# Side-chain swaps in a minibinder against a Flavobacteriaceae cupin domain-containing protein

Target, a cupin domain-containing protein from Flavobacteriaceae: MKHSTILFVIVLFIAFNSTAQAQKKSTMAKMPSTKIISAVDVEEEIDGQSARVSTVEVTLQPKAESMPHRHPGPVYGYVLEGTYEFKVEGQPLRTLHPGDTFYEPLMALHEVGTNPSSNSITRVLAIVTHPRSAKNLVILEKAMEMAE

Starting binder: DELTIEELQVSNKIQQFLQYMFYLYKKGKEAGKSKETIFKEIEEELYEPLKNVLDEKEIKEFFDEFKSFFQ

Modelled complex:
């Protein structure tokens, strides 16, 4: 009686988890995957406001690319693994390798963020100093050009 | 006002979905699809993944906000 109910739930749980994992991979592989690994409130201000420094790990599967976007504070980046094609407004297009660094000024348009490899991942560490009030660390550029 | 790191993670996941939705819109437009068709396809693909982060009311609001970029 109760044993049969428990077995039924366990089987459904296993099957559901497998399906969910497969669904997530197929949906998002073309976009950067990001994880905030730390967030520290600091004594300094940014943009006239109390600041937080958030450390973000960015993973790009082969050929993944970001959409044009901005950040609510300066970004200091470091390439951990793979090749990273990078362009921010006011700077030339760069091809970056492990150990290379990059900089995005506050609210500058990040135009290109691409893994050009067909078979290797790219990993980047991005350190963002932003207002503590910021609710989004990525601000997508309006898609007016695409909507026309 | 200020988000915890866990709340920032949720916000970050939502932004990843939004970025992917703009990518899908771009691809649909390049394929000659109507705006209505593209929106329908985006909603059909992403409804179930979004349920992991948002409830049904929030998902509707999220899709409506996305579509407002094209008004």

Every structure here, and every gain, loss or tie, was estimated by computation rather than measured.

## 1. Positions 29, 52 and 70

This binder mutant had methionine in place of Lys29, aspartate in place of Asn52 and alanine in place of Phe70. Lys29 had grazed target Ala147; the others had no stable partner. The swaps were predicted to be harmless, and the starting binder remained the parent sequence. Among the new residues, only Ala70 brushed the target, at Met146.

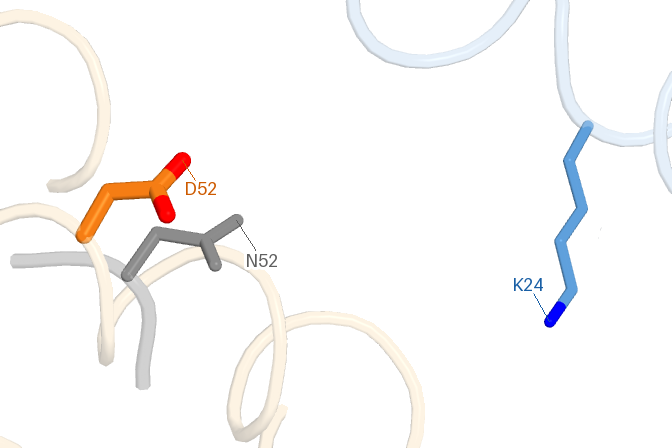
Aspartate in place of Asn52 near target Lys24, with old side chains gray, new ones orange and target residues blue. Only one of the repeated predictions is pictured each time, with dashes for its possible hydrogen bonds; the text counts only contacts that most of the models share.

## 2. Position 12

Leucine went in place of binder Asn12, which had hydrogen-bonded to target Thr34. The modelled interface improved greatly, and this mutant became the parent sequence. Leu12 packed on target Ile36, while binder Gln9 picked up a hydrogen bond to the Thr34 backbone. A sizeable nonpolar side chain probably suited this greasy strand surface, especially with a neighbor satisfying the backbone.

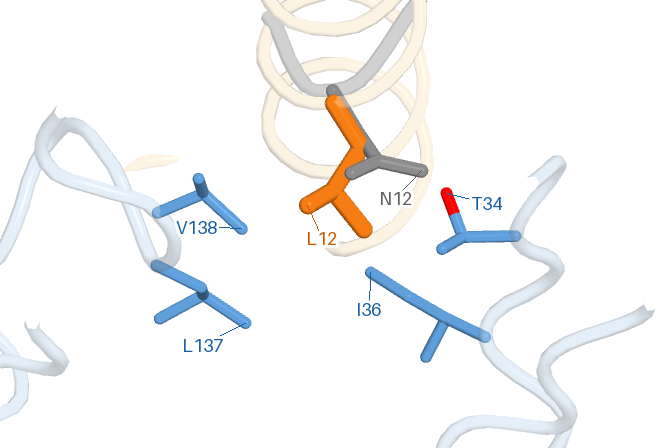
Leucine in place of Asn12, with the old binder overlaid on the new pose, beside target Thr34, Ile36, Leu137 and Val138.

## 3. Position 45

Binder Glu45 had just reached target Thr27. Leucine in its place was predicted to be harmful and was dropped. The binder shifted, its Leu54 left target Ile14, and Leu45 found no lasting partner, so in this pose the added hydrophobic surface apparently bought nothing.

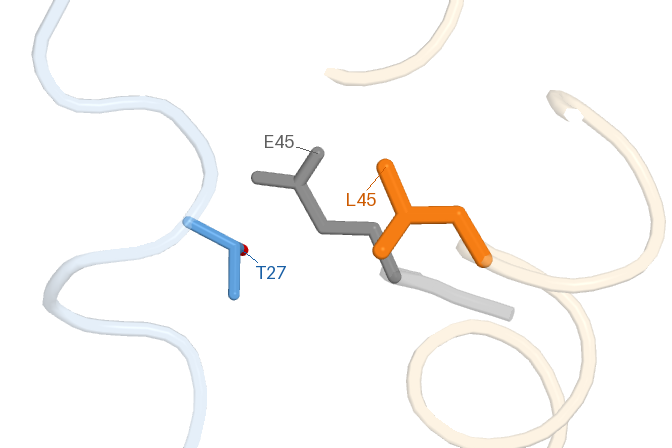
Leucine in place of Glu45, near target Thr27.

## 4. Positions 14, 61 and 69

The binder received valine in place of Ile14, arginine in place of Glu61 and tyrosine in place of Phe69. The old residues had touched, respectively, the target's own Ile14, its Ile10 (faintly), and its His3 and Ala143. Predicted binding hardly moved, and the parent sequence stayed. Tyr69 kept Ala143 while the other contacts lapsed, suggesting that they had contributed little.

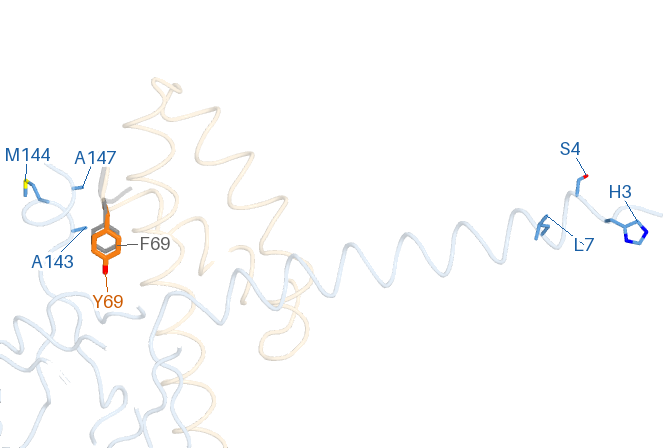
Tyrosine in place of Phe69, with target His3, Ala143 and Met144.

## 5. Positions 17, 20 and 61

Next came tryptophan in place of binder Phe17, glutamate in place of Tyr20 and leucine in place of Glu61. Phe17 had rested on target Met28, Tyr20 had covered Thr27, Met28 and Met31 and hydrogen-bonded to the Thr27 backbone, and Glu61 had skimmed Ile10.

The modelled interface deteriorated sharply, and the mutant was discarded. Trp17 still reached Met28, but Glu20 lost Met31 and the hydrogen bond. A charge against methionines was a plausible cause, though it was not tested alone.

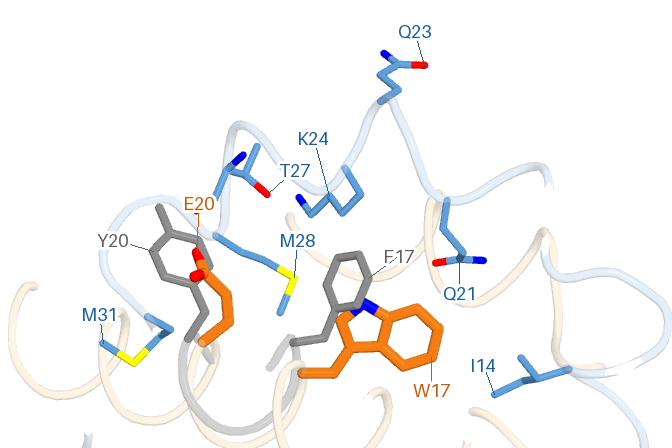
Glutamate in place of Tyr20 and tryptophan in place of Phe17, with target Thr27, Met28 and Met31.

## 6. Positions 1, 19 and 20

This mutant carried asparagine in place of binder Asp1, methionine in place of Gln19 and phenylalanine in place of Tyr20. Asp1 had made a backbone hydrogen bond to target Lys135. Gln19 had packed on target Met31, Met67 and Leu140 and bonded to the Met67 backbone, while Tyr20 had sat over Thr27, Met28 and Met31.

The set was predicted to boost binding and became the parent sequence. In a shifted pose, Asn1 kept its bond, Met19 settled among target Ser66, Met67, His69, Val138 and Leu140, and Phe20 added target Lys30 to its packing. Broader nonpolar contact seemed to outweigh the lost hydrogen bonds, although no single swap could be credited.

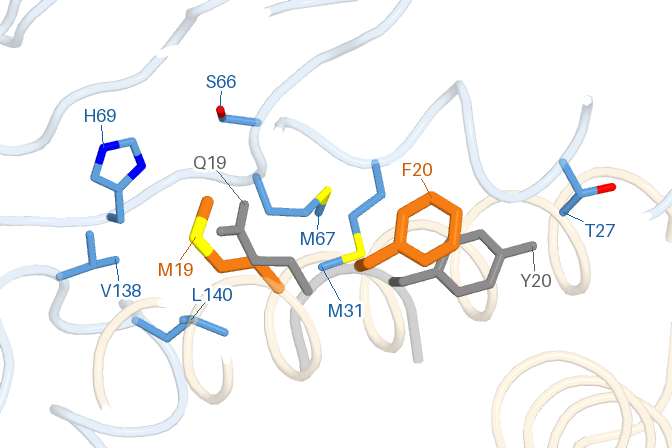
Methionine in place of Gln19 and phenylalanine in place of Tyr20, with target Thr27, Met31, Met67, His69 and Leu140.

## 7. Positions 13, 23 and 62

The binder took glutamate in place of Lys13, lysine in place of Tyr23 and leucine in place of Phe62. Tyr23 had leaned on target Lys30, Glu65 and Met67, Lys13 had grazed Met31, and Phe62 had no regular partner. The combination was predicted to diminish binding and was set aside. The pose moved, and Lys23 formed a salt bridge with Glu65 but lost Lys30. The ion pair may have been poor compensation for the ring's broad face.

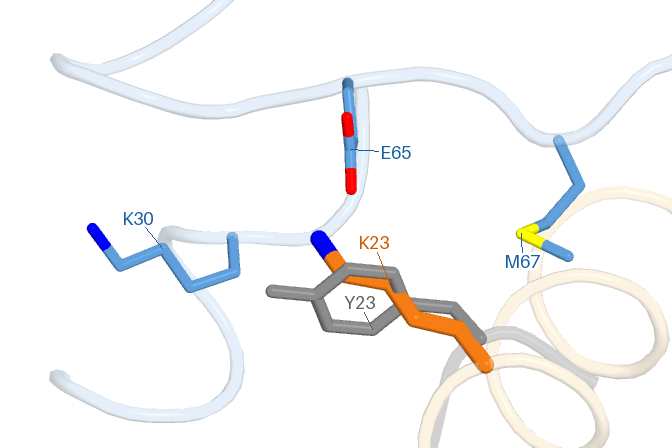
Lysine in place of Tyr23, with target Lys30, Glu65 and Met67.

## 8. Positions 12, 17 and 45

Threonine went in place of binder Leu12, and leucine in place of both Phe17 and Glu45. Leu12 had nestled against target Thr34, Ile36, Val56 and Val138, Phe17 against Met31, and Glu45 against Thr27. The swaps were predicted to be very harmful and were abandoned. No reliable pose emerged. Putting a small polar residue at position 12 was the natural suspect, given the earlier gain from leucine.

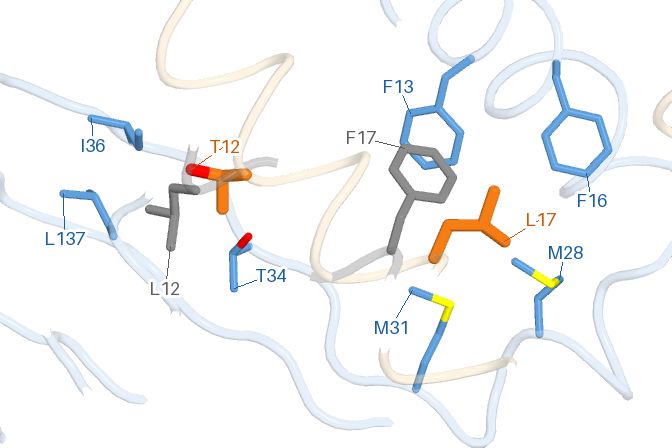
Threonine in place of Leu12 and leucine in place of Phe17, with target Met28, Met31, Thr34 and Ile36.

## 9. Positions 1, 11 and 19

Here the binder had tyrosine in place of Asn1, aspartate in place of Ser11 and leucine in place of Met19. Asn1 had hydrogen-bonded to target Lys135, Ser11 to Lys135 and Asn136, and Met19 had filled the site around Met67. The modelled interface deteriorated, so the parent sequence stood. Tyr1 and Asp11 only brushed that target loop, and the shorter Leu19 missed target Ser66. Either the missing hydrogen bonds or the reduced reach could have been responsible.

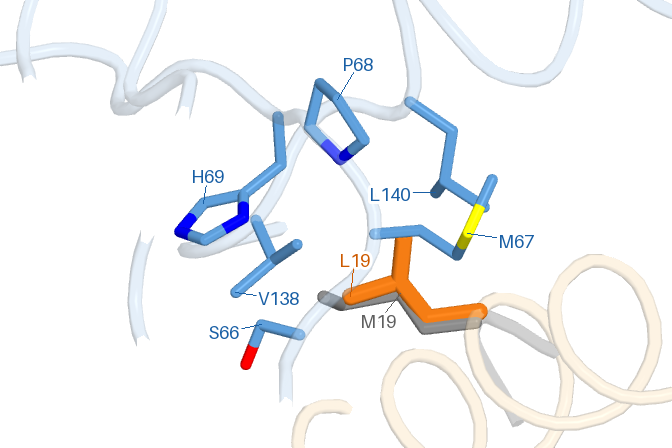
Leucine in place of Met19, with target Ser66, Met67, His69, Val138 and Leu140.

## 10. Positions 20, 45 and 49

Glutamine was put in place of both Phe20 and Glu45 of the binder, and leucine in place of Pro49. All had packed on the target's stretch from Thr27 to Met31, Phe20 most extensively. The mutant was predicted to diminish binding severely and went no further. Its placement was too uncertain to read contacts from, but losing the ring at position 20 probably left the methionines poorly covered.

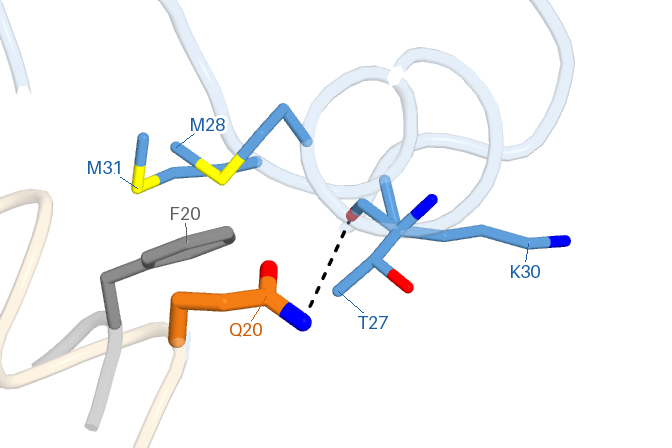
Glutamine in place of Phe20, with target Thr27, Met28, Lys30 and Met31.

## 11. Positions 2, 11 and 45

The swaps were aspartate in place of binder Glu2, asparagine in place of Ser11 and leucine in place of Glu45. Glu2 had formed a salt bridge with target Arg52 and packed on Arg132, close to the like-charged Asp41. Ser11 had bonded to target Lys135 and Asn136, and Glu45 had touched Thr27.

Together they were predicted to be helpful, giving a new parent sequence. Asp2 lost the salt bridge and Asn11 kept only the Lys135 backbone bond, but Leu45 now packed on target Lys24, Thr27 and Met28. Leucine there had been unfavorable in mutant 3, so any benefit presumably depended on the changed pose or the accompanying swaps.

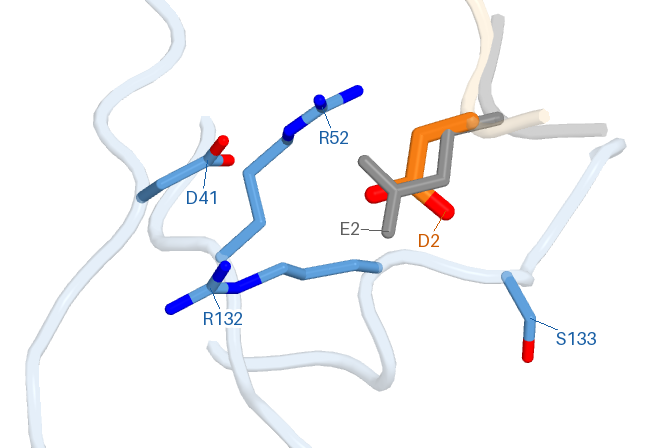
Aspartate in place of Glu2, with target Asp41, Arg52 and Arg132.

## 12. Position 65

Leucine went in place of binder Glu65, which had no consistent contact with the target. The modelled interface deteriorated markedly, and the glutamate was retained. Leu65 found no partner either, yet binder Ile5 lost target Ile36 and Ser38, and Gln9 lost Lys35. The local contacts did not explain this distant effect.

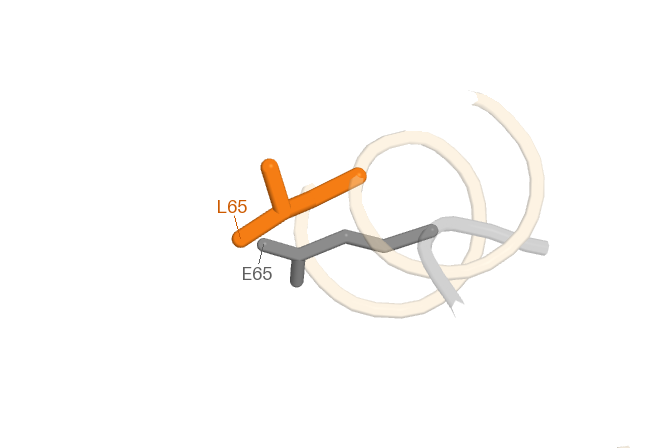
Leucine in place of Glu65, with no target residue near enough to draw.

## 13. Positions 13, 23 and 44

Glutamate in place of binder Lys13 and lysine in place of Tyr23 returned, now with aspartate in place of Glu44. Tyr23 had packed on target Lys30, Glu65 and Met67, Glu44 had skimmed Lys24, and Lys13 had no fixed partner. This mutant was predicted to be strongly harmful and was not kept. Lys23 bonded to the Lys30 backbone but left Glu65, and the displaced binder lost packing along target Thr34 to Ile36. The tyrosine may have steadied the pose, though the swap at 13 was never separated from its loss.

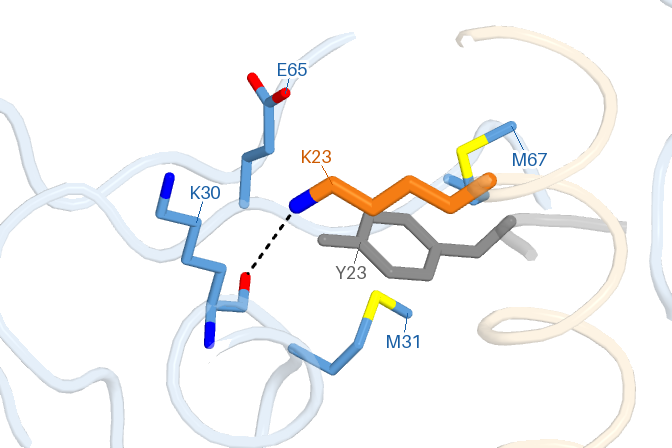
Lysine in place of Tyr23, with target Lys30, Met31, Glu65 and Met67.

## 14. Positions 5, 61 and 69

The binder was given glutamate in place of Ile5 and lysine in place of both Glu61 and Phe69. Only Ile5 had been engaged, on target Ile36, Ser38 and Ala39. The swaps were predicted to be harmless but were not adopted. Glu5 kept the same partners, perhaps packing with its aliphatic stem while its charge stayed solvated.

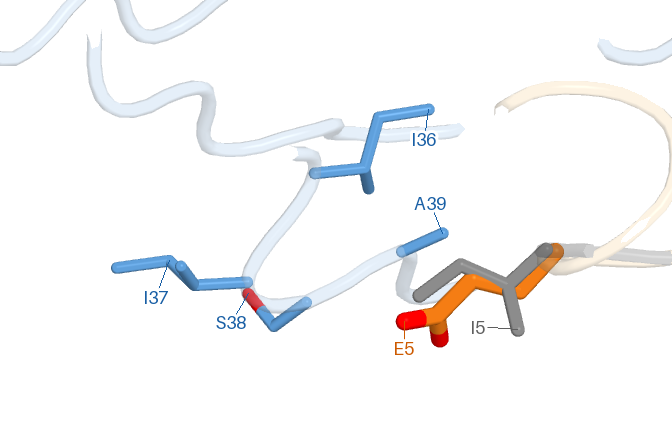
Glutamate in place of Ile5, along target Ile36 to Ala39.

## 15. Position 69

Lysine in place of binder Phe69, a residue without a steady partner, was then tried alone. The modelled interface was essentially unchanged, and the parent sequence stayed. Lys69 also made no lasting contact, as expected of a peripheral position.

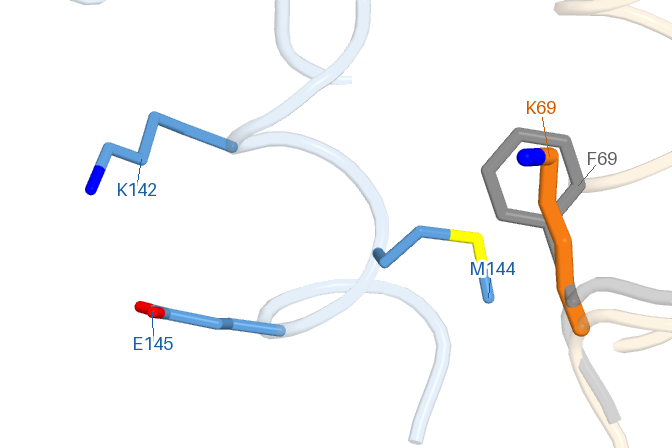
Lysine in place of Phe69, near target Lys142, Met144 and Glu145.

## 16. Positions 18, 44 and 62

This mutant combined lysine in place of binder Leu18, aspartate in place of Glu44 and leucine in place of Phe62. Leu18 had packed on target Leu140, Glu44 had grazed Lys24, and Phe62 had no stable contact. The predicted effect was neutral, and nothing was carried forward. Lys18 only brushed Leu140, so that packing seemed dispensable. The tie also made the swaps at 44 and 62 less likely culprits in mutants 13 and 7.

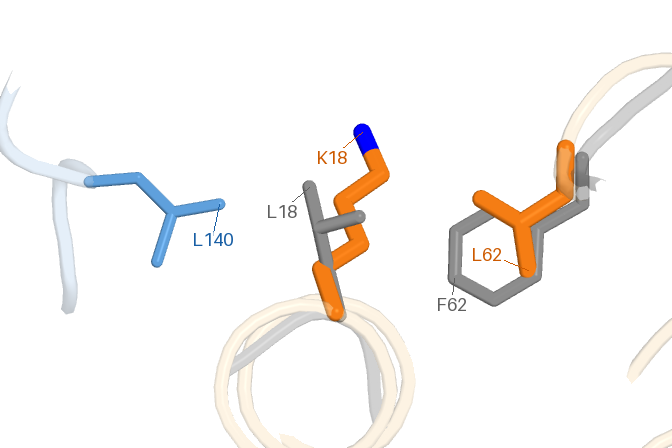
Lysine in place of Leu18 and leucine in place of Phe62, with target Leu140.

## 17. Position 16

Binder Gln16 had lain against target Thr34. Valine in its place was predicted to diminish binding drastically and was rejected. No trustworthy pose was found. Short and β-branched, valine may have both lacked the reach and disfavored the binder's first helix.

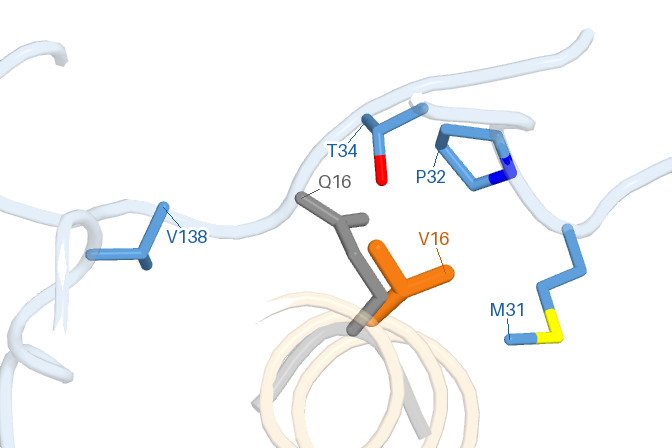
Valine in place of Gln16, overlaid on the earlier pose, with target Met31, Pro32, Thr34 and Val138.

## 18. Positions 3, 20 and 23

The binder received lysine in place of Leu3, leucine in place of Phe20 and alanine in place of Tyr23. Leu3 had packed on target Lys135 and made a backbone hydrogen bond to Arg52. Phe20 had covered target Thr27, Met28, Lys30 and Met31, and Tyr23 had spanned Lys30, Glu65 and Met67.

The modelled interface deteriorated badly, and the parent sequence was retained. The binder moved, Lys3 disengaged, Leu20 lost Lys30, and Ala23 merely grazed Thr27. Smaller side chains probably could not substitute for the rings, though the swap at 3 may have shared the blame.

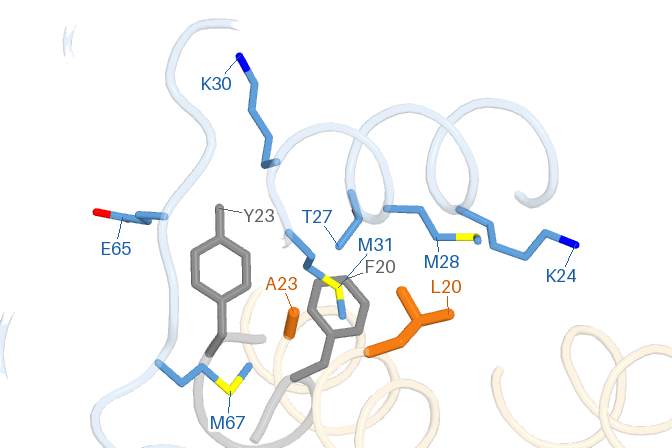
Leucine in place of Phe20 and alanine in place of Tyr23, with target Thr27, Met28, Lys30, Met31, Glu65 and Met67.

## What the predictions favored

The best design overall was mutant 11, with a confidently modelled interface and far better predicted binding than the start. It had acquired Asn1, Asp2, Asn11, Leu12, Met19, Phe20 and Leu45.

Final binder: NDLTIEELQVNLKIQQFLMFMFYLYKKGKEAGKSKETIFKEIEELLYEPLKNVLDEKEIKEFFDEFKSFFQ

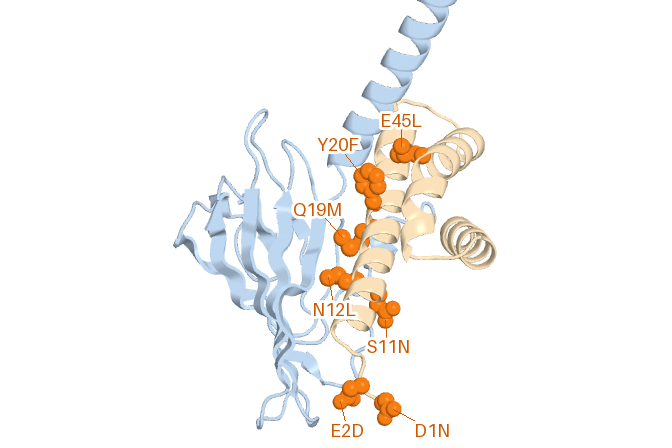
The final complex, with the target pale blue, the binder pale orange and side chains that differ from the start as orange spheres.

The predictions favored a first helix that laid nonpolar side chains across the target. The clearest preferences, each tested alone, were for leucine over asparagine at binder position 12, against target Ile36 and Val138, and glutamine over valine at 16, against Thr34. Combined swaps pointed to a long, flexible methionine at 19, between target Met67, His69 and Leu140, a phenylalanine ring at 20, over Met28 and Met31, and tyrosine at 23, across Lys30, Glu65 and Met67.

Around that core, the favored design used Gln9 and Asn11 to hydrogen-bond to the target's backbone. Leu45 added packing on target Lys24, Thr27 and Met28, but only in the right context. Binder positions 5, 18 and 69 tolerated charge.

The predictions argued against polar residues at 12, shortening the side chains at 16 or 19, and giving up the rings at 20 or 23, even for a salt bridge. They also disfavored leucine in place of binder Glu65, a reminder that a residue away from the interface could still matter.